Q: The target is dynein light chain from Paragonimus, with this sequence: MSTELNALEKGSIVIRHLDLSEEMKMDAIKFSEEALQCKMAPKTMSFHIKQEFERKYGPVWHCVVGKNFASYVTHEAEHFIHFLLGDLGIILYKCGESSMRKTGDQVPEDYI

The starting minibinder has 71 residues: QRFRVEFEVRNDDDDDVVAAYVATVEDAEEAEAEAEVVKDEDLTTITFTMRYRKGGRRYETTLIVFLPNPS

This is the structural model for those sequences.
């Protein structure tokens, strides 16, 4: 009981990469904390967060949740966040058109 | 038309969820998704690619997941 309660109370947020408005950042944290409070599995968390973002900000958003991954994604500028909630890694982003030149602050050095 | 894709990668050793992803796209056409796995001595790389048309435009998102091999 107490150990699990402490883990829930200590679900800390660490921002790894931020390319969102302050409002969107606060919402990403809020929705992820709601998912954790409801004890959602990672797959359910990812869906919850993307649905709430699409409800508020419009389509299409993608969210990935997991404990031990590194990733590259293509995203619209100012529409990407990577953060930790406790030991869970979360990325949330909006995808740009495949035919457009990709822009954003996460361009890999071997950018395709 | 509604397109839905789910991906989940688990660590074989402890069944931890390494990465999980659910995408839903309303009014999607020509939607497809694929995964490619490349293993070497130190690293397994999984590339998820999803493509679709929406409103006459083409979209593609790629998610690359890295799993360190136990070695």
């Amino acid at each position: 009981m107490s150990t699990e309660l402490n883990a829930l109370e200590k679900g800390s947020i660490v921002i790894r990469h931020l390319d969102l408005s302050e409002e969107m950042k606060m919402d990403a944290i809020k929705f992820s904390e709601e998912a954790l409070q409801c004890k959602m599995a990672p797959k359910t968390m990812s869906f919850h967060i993307k649905q709430e973002f699409e409800r508020k900000y419009g389509p299409v958003w993608h969210c990935v949740v997991g404990k031990n991954f590194a990733s590259y994604v293509t995203h619209e500028a100012e529409h990407f966040i990577h953060f930790l909630l406790g030991d869970l890694g979360i990325i949330l982003y909006k995808c740009g058109e495949s035919s457009m030149r990709k822009t954003g602050d996460q361009v890999p050095e071997d950018y395709i | 038309q509604r397109f839905r894709v789910e991906f989940e990668v688990r660590n074989d050793d402890d069944d931890d969820v390494v990465a999980a992803y659910v995408a839903t796209v309303e009014d999607a056409e020509e939607a497809e998704a694929e995964a490619e796995v490349v293993k070497d001595e130190d690293l397994t790389t999984i590339t998820f690619t999803m493509r679709y048309r929406k409103g006459g435009r083409r979209y593609e998102t790629t998610l690359i997941v890295f799993l360190p091999n136990p070695s």

Where do they meet?

A: Every structure and outcome here is a computed prediction, with no assay behind it. Two binder strands make most of the interface. Strand 2 pairs with the target backbone at V65 and K67, beside the target helix bearing P42, K43 and F47. Strand 5 lies across target V64, A70 and Y72 and reaches Y93 through E97.

Q: The first round changes the binder by E8->K and F66->M. What happens?

A: Binder E8, on strand 1, grazes target K43, and F66, on strand 5, rests on target A70. The variant scores below the start, which remains the working design. The variant has no reliable pose. Placing lysine near lysine may cause repulsion, but the lost aromatic ring could also matter.

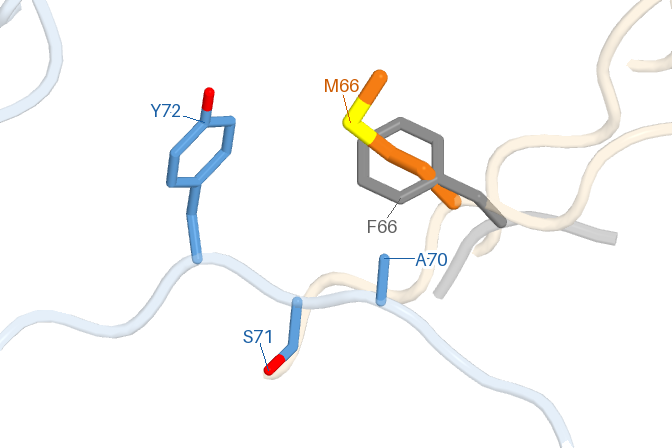
F66->M on the earlier pose near target A70, S71 and Y72, with the old side chain gray, the new one orange and target residues blue. The close-ups each come from a single predicted structure, whose polar contacts are dashed; the description keeps to bonds found in a majority of the models.

Q: What about Y21->L with I64->V?

A: Binder Y21, on strand 2, hydrogen-bonds to target H62 and lies against target H62 and V64. Binder I64, on strand 5, contacts target Y72. The modelled interaction gets stronger, and both changes enter the working design. L21 lightly touches target S46, H62, C63, V64 and Y93. Binder V64 keeps the contact with target Y72 and adds a backbone hydrogen bond to it, while binder M50 now meets target H62. Smaller side chains may let the strands settle better, though neither change is tested alone.

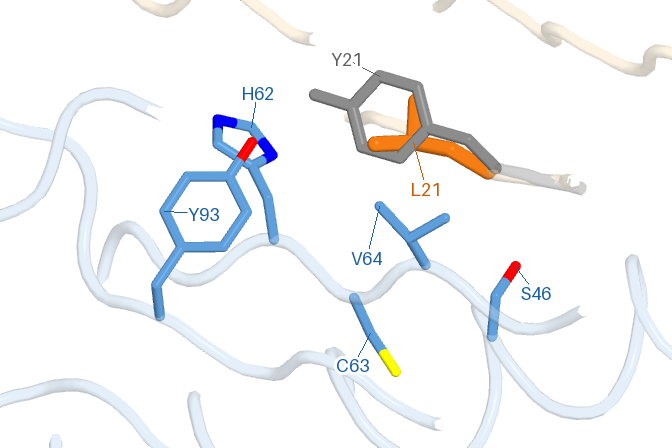
Y21->L among target S46, H62, C63, V64 and Y93.

Q: How do D16->H and L63->N fare?

A: Binder D16, on strand 2, brushes target K67, and L63, on strand 5, sits against target V64. The pair is predicted to be strongly deleterious and is dropped. No dependable placement emerges. Asparagine is plausibly too polar to replace leucine against a valine.

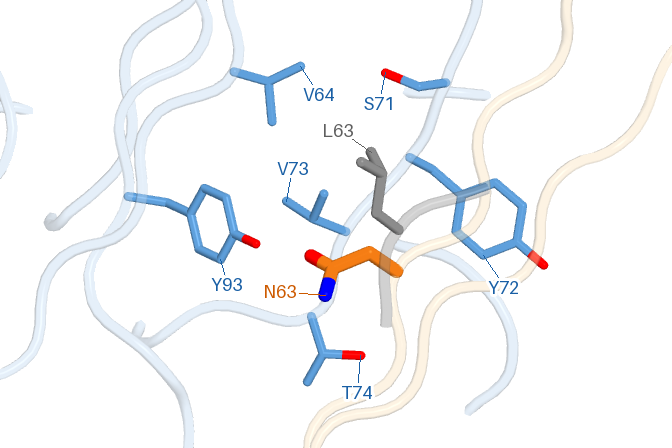
L63->N on the earlier pose, with target V64, S71, V73 and Y93.

Q: And A19->L with Y59->F?

A: Binder A19, on strand 2, skims target V64 through G66, while Y59, on strand 5, covers target C95 through E97. This variant scores below the working design and is set aside. L19 reaches target V64 and F69, but binder V18 loses target F69, and F59 no longer packs against target E97. Other contacts appear, including binder Y52 against target V60. The larger leucine may simply trade one contact for another.

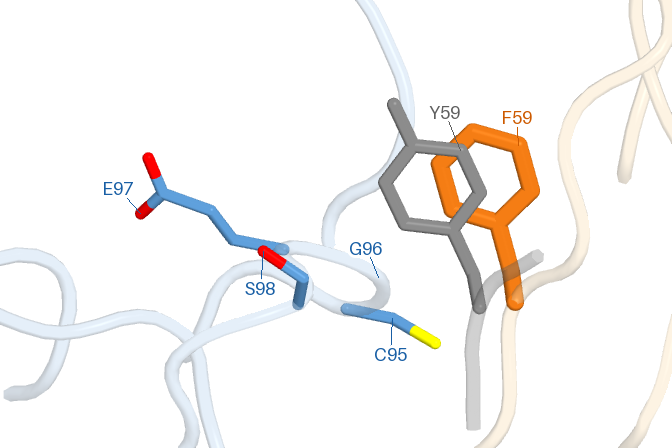
Y59->F beside target C95, G96, E97 and S98.

Q: What comes of R58->H and L63->H?

A: Both are on binder strand 5, where R58 has only a glancing contact with target E97 and L63 leans on target V64. The modelled interaction gets much weaker, so neither is kept. The pose is uncertain, but a polar ring probably fits poorly where leucine meets hydrophobic surface.

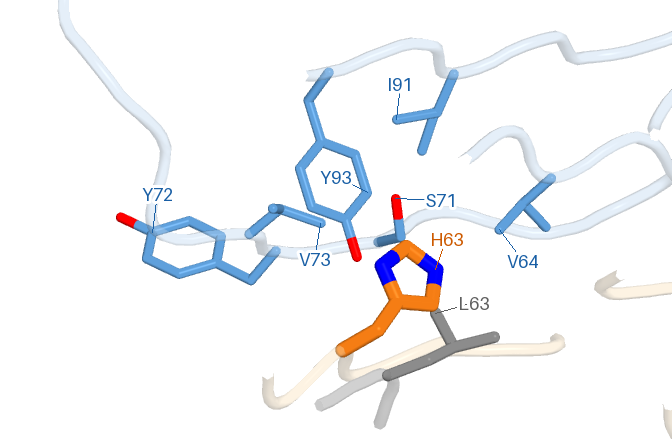
L63->H with target V64, S71, V73, I91 and Y93.

Q: What do E6->R and V18->W do?

A: Binder E6, on strand 1, forms a salt bridge with target K43, and V18, on strand 2, touches target F69. The result is expected to be a far weaker binder and is discarded. It cannot be placed with confidence. Reversing the charge would remove the salt bridge, and tryptophan may crowd the paired strand; either could be responsible.

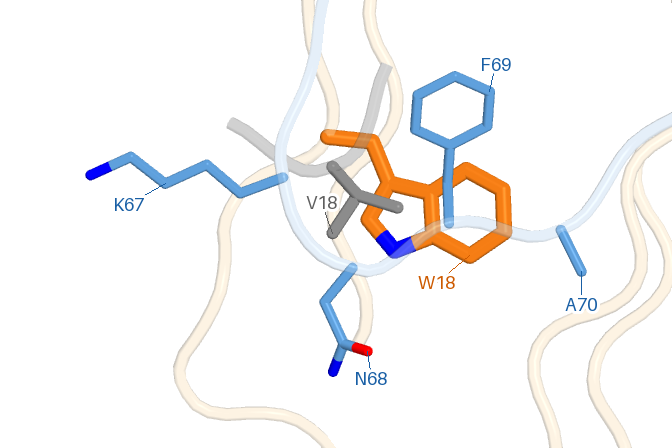
V18->W on the earlier pose, near target K67, N68, F69 and A70.

Q: How about V18->L with V64->P?

A: Binder V18 contacts target F69, and binder V64 meets target Y72 through both packing and a backbone hydrogen bond. The variant scores far below the working design, which stands. No clear pose results. Proline lacks an amide hydrogen and distorts strands, making it the likelier cause, though its effect is not isolated.

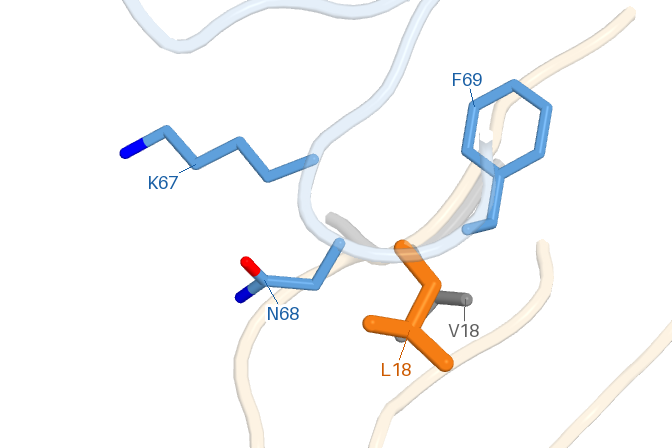
V18->L beside target K67, N68 and F69.

Q: The next round has Y52->R and F66->Y. What is predicted?

A: Binder Y52, on strand 4, lightly contacts target V60, H62 and C95. F66 rests on target A70 and pairs with its backbone. The pair is predicted to be deleterious and is not kept. R52 lies against target V60, and Y66 retains target A70 while reaching target V107. Binder T61 and T62 gain hydrogen bonds to target T74, but binder V18, K54 and V64 lose packing contacts. Those losses may outweigh the gains.

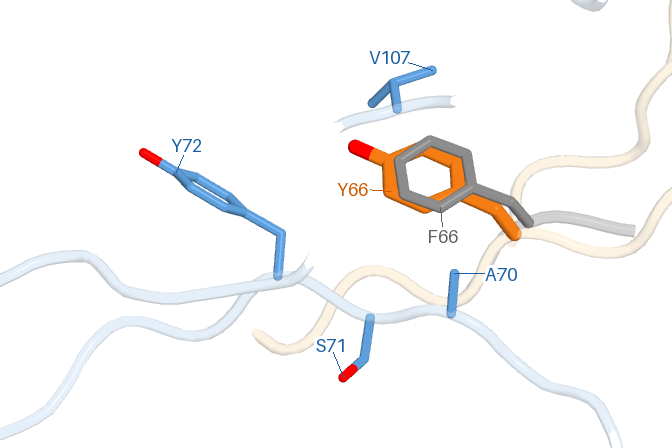
F66->Y with target A70, S71, Y72 and V107.

Q: What follows from T24->E and L63->S?

A: Binder T24, on strand 2, hydrogen-bonds through its backbone to target K50, and binder L63 presses against target V64. The variant is expected to be a much weaker binder, so the working design stays as it is. Its position on the target is unresolved. Serine is small and polar, and probably leaves exposed the surface that leucine covers, although the new glutamate may contribute too.

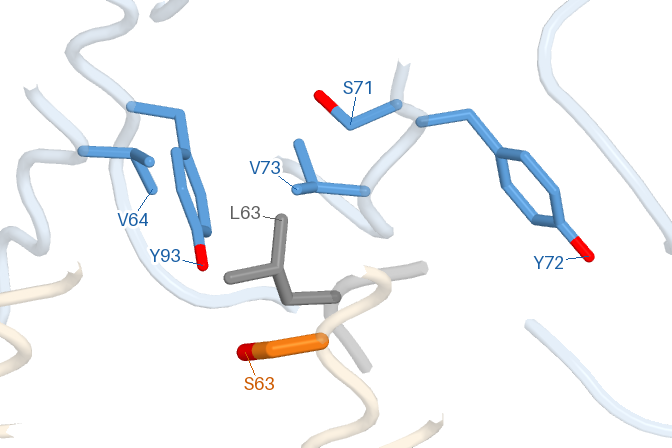
L63->S on the earlier pose, near target V64, S71, Y72, V73 and Y93.

Q: What if F66->Y comes with E8->A?

A: Binder F66 again starts on target A70, and E8 just reaches target K43. The modelled interaction gets much weaker, and the pair is dropped. There is no trustworthy pose. Since Y66 allows a defined pose alongside Y52->R, suspicion falls on losing the negative charge near target K43, though neither change is seen alone.

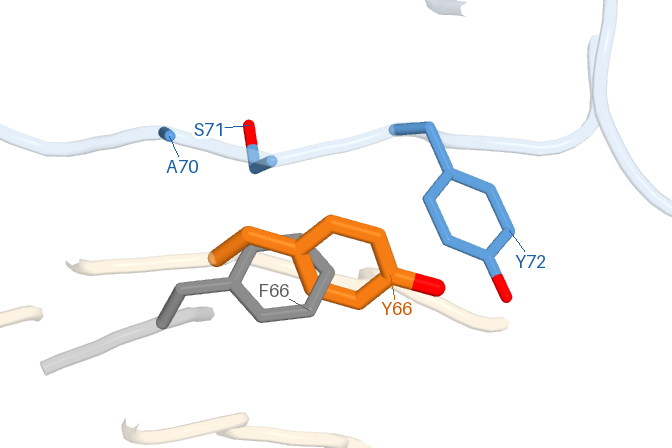
F66->Y on the earlier pose, beside target A70, S71 and Y72.

Q: And if L63->S is paired with Y52->F?

A: Binder L63 rests on target V64, while binder Y52 sits at the edge of target V60, H62 and C95. This combination scores far below the working design and is rejected. Again no pose can be relied on. Y52->F removes only a hydroxyl, and serine at 63 now fares badly with two different partners, which points toward the missing leucine.

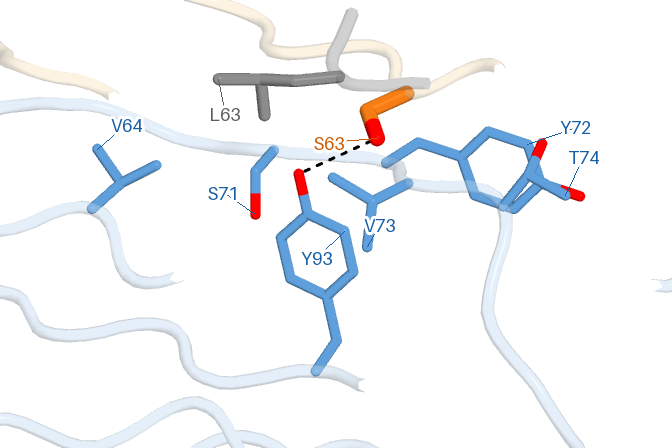
L63->S with target V64, S71, Y72, V73, T74 and Y93.

Q: Where do L21->F and R58->Q lead?

A: Binder L21 makes light contacts with target S46, H62, C63, V64 and Y93, and binder R58 grazes target E97. The pair is predicted to be strongly deleterious, and neither change is retained. F21 lies against target H62 and V64, much as the original tyrosine does, and the backbones of binder Q58 and E60 hydrogen-bond to target S98. These added contacts do not explain the drop. An aromatic ring at 21 may be too bulky for the strands to sit well.

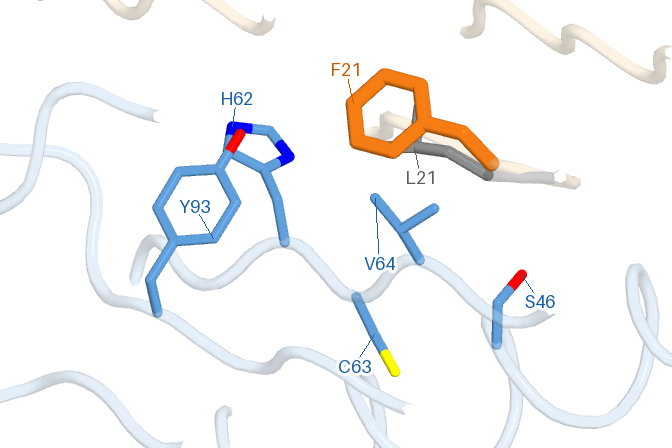
L21->F among target S46, H62, C63, V64 and Y93.

Q: What about L21->M together with T62->S?

A: Binder L21 has the same light contacts around target H62 and V64, and binder T62, on strand 5, skims target Y72, V73 and T74. The modelled interaction gets far weaker, leaving the working design unchanged. The variant has no dependable placement. Methionine is more flexible than leucine, and serine favors strands less than threonine does, so either might loosen the interface.

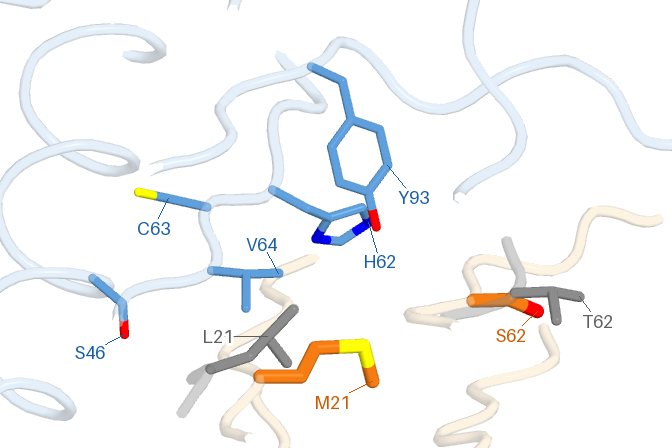
T62->S and L21->M on the earlier pose, with target S46, H62, C63, V64 and Y93.

Q: How do K54->N and T62->L turn out?

A: Binder K54, on strand 4, lies against target V60, and binder T62 only brushes target Y72 through T74. The variant scores above the working design and replaces it. The pose shifts. N54 hydrogen-bonds to the backbone of target E97, while L62 packs against target Y72 and pairs with its backbone. Binder E8, V18 and D27 gain packing with target K43, N68 and S99, respectively. Binder V18 leaves target F69, and binder R57 and Y59 lose their salt bridge and packing with target E97. Leucine plausibly suits the tyrosine ring better than threonine does, but the credit cannot be divided between the changes.

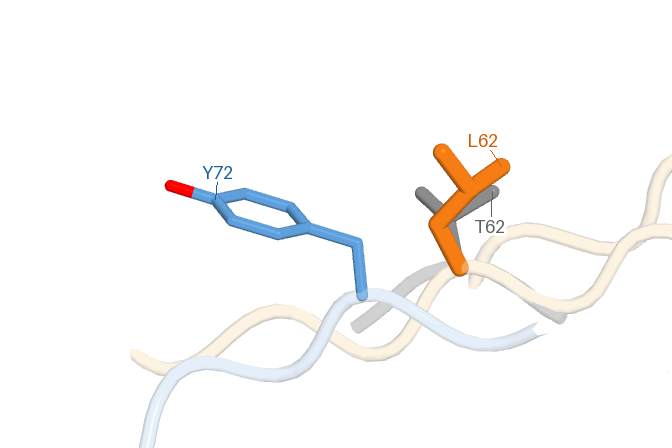
T62->L beside target Y72, with the old binder laid onto the new pose.

Q: What is predicted for D14->N and D40->E?

A: Both aspartates sit in binder loops, and neither touches the target consistently. The result is expected to be a far stronger binder, and both changes join the working design. N14 and E40 make no lasting contact either. Elsewhere, binder V17 gains a backbone hydrogen bond to target K67, while binder D27 loses its packing on target S99 and binder F66 its backbone hydrogen bond to target N68. The contacts do not account for so large a gain; an indirect effect of loop shape or charge is possible.

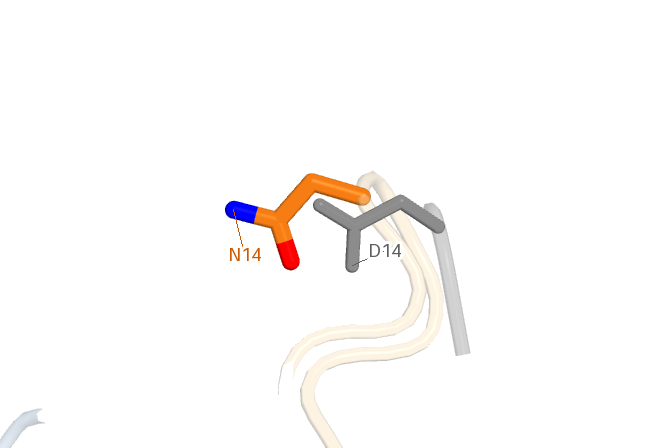
D14->N in a binder loop, with no target residue close enough to be drawn.

Q: What happens with D16->N and L63->V?

A: Binder D16 now forms a salt bridge with target K67, and binder L63 contacts target V64 and S71. The modelled interaction gets much weaker, and the pair is discarded. The pose is uncertain. Asparagine cannot form the salt bridge, and valine, though hydrophobic, may be too short to fill the space leucine occupies.

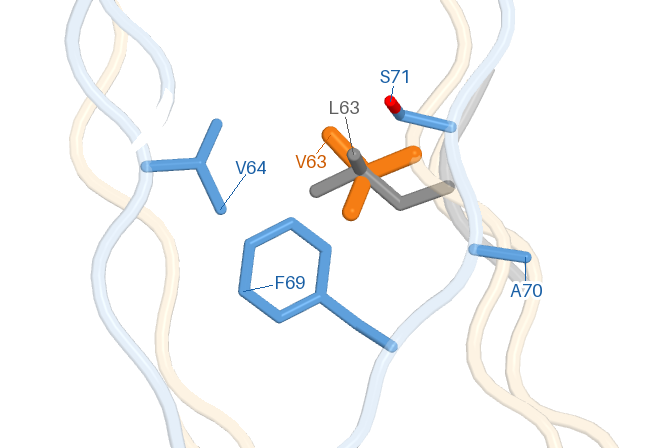
L63->V on the earlier pose, near target V64, F69, A70 and S71.

Q: And V25->Q with T61->L?

A: Binder V25, on strand 2, rests on target V60. Binder T61, on strand 5, touches target V73 and hydrogen-bonds to target Y93. The variant scores far below the working design and is not kept. No convincing placement emerges. One change puts a polar group at a hydrophobic contact and the other removes a hydrogen-bonding hydroxyl, so either could explain the loss.

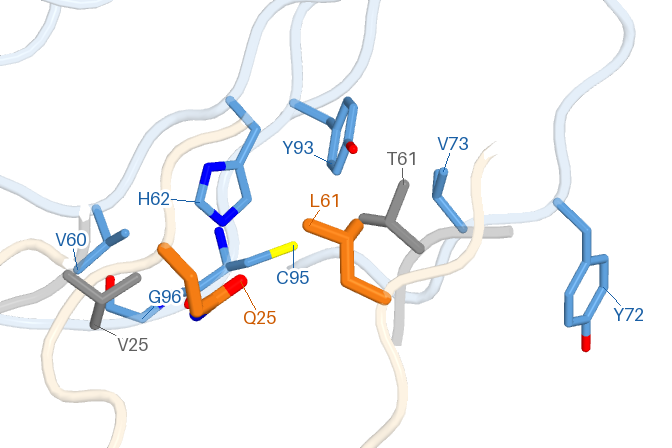
T61->L and V25->Q on the earlier pose, with target V60, H62, V73 and Y93.

Q: Which design comes out best overall?

A: It carries Y21->L, I64->V, K54->N, T62->L, D14->N and D40->E. It is expected to be a far stronger binder than the start, and its interface is predicted with confidence. Its sequence is: QRFRVEFEVRNDDNDDVVAALVATVEDAEEAEAEAEVVKEEDLTTITFTMRYRNGGRRYETLLVVFLPNPS

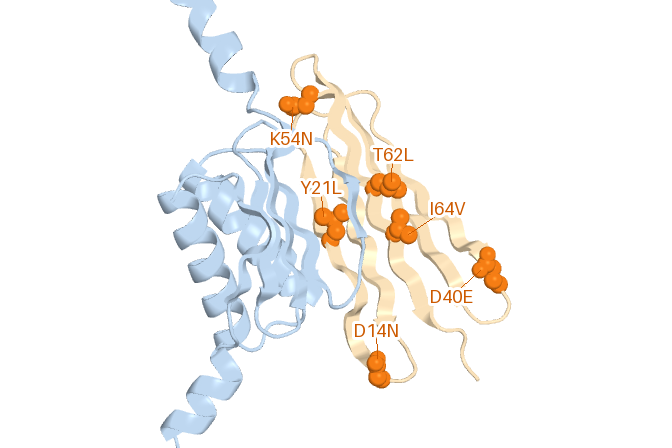
The whole final complex, with the target pale blue, the binder pale orange and the side chains that differ from the start as orange spheres.

Q: What does this target want from a binder?

A: The predictions favor two strands paired with its backbone, one along target V65 to N68 and the other along A70 to T74. On strand 2 they favor compact hydrophobic side chains: binder V18, A19, L21 and V25. On strand 5 they favor binder L63 against target V64, binder L62 against target Y72, and the hydroxyl of binder T61 toward target Y93. Around this core, acidic binder residues suit the target lysines, with E6 and E8 near K43 and D16 near K67. Binder N54, N14 and E40 also belong to favored pairs, the last two without steady contact.

The predictions argue against polar or shorter residues at binder position 63, aromatic rings at 21, extra bulk at 18 or 19, proline in a paired strand, and removal of those acidic contacts. Because every change comes with a partner, these preferences are inferences, and keeping leucine at 63 has the most repeated support.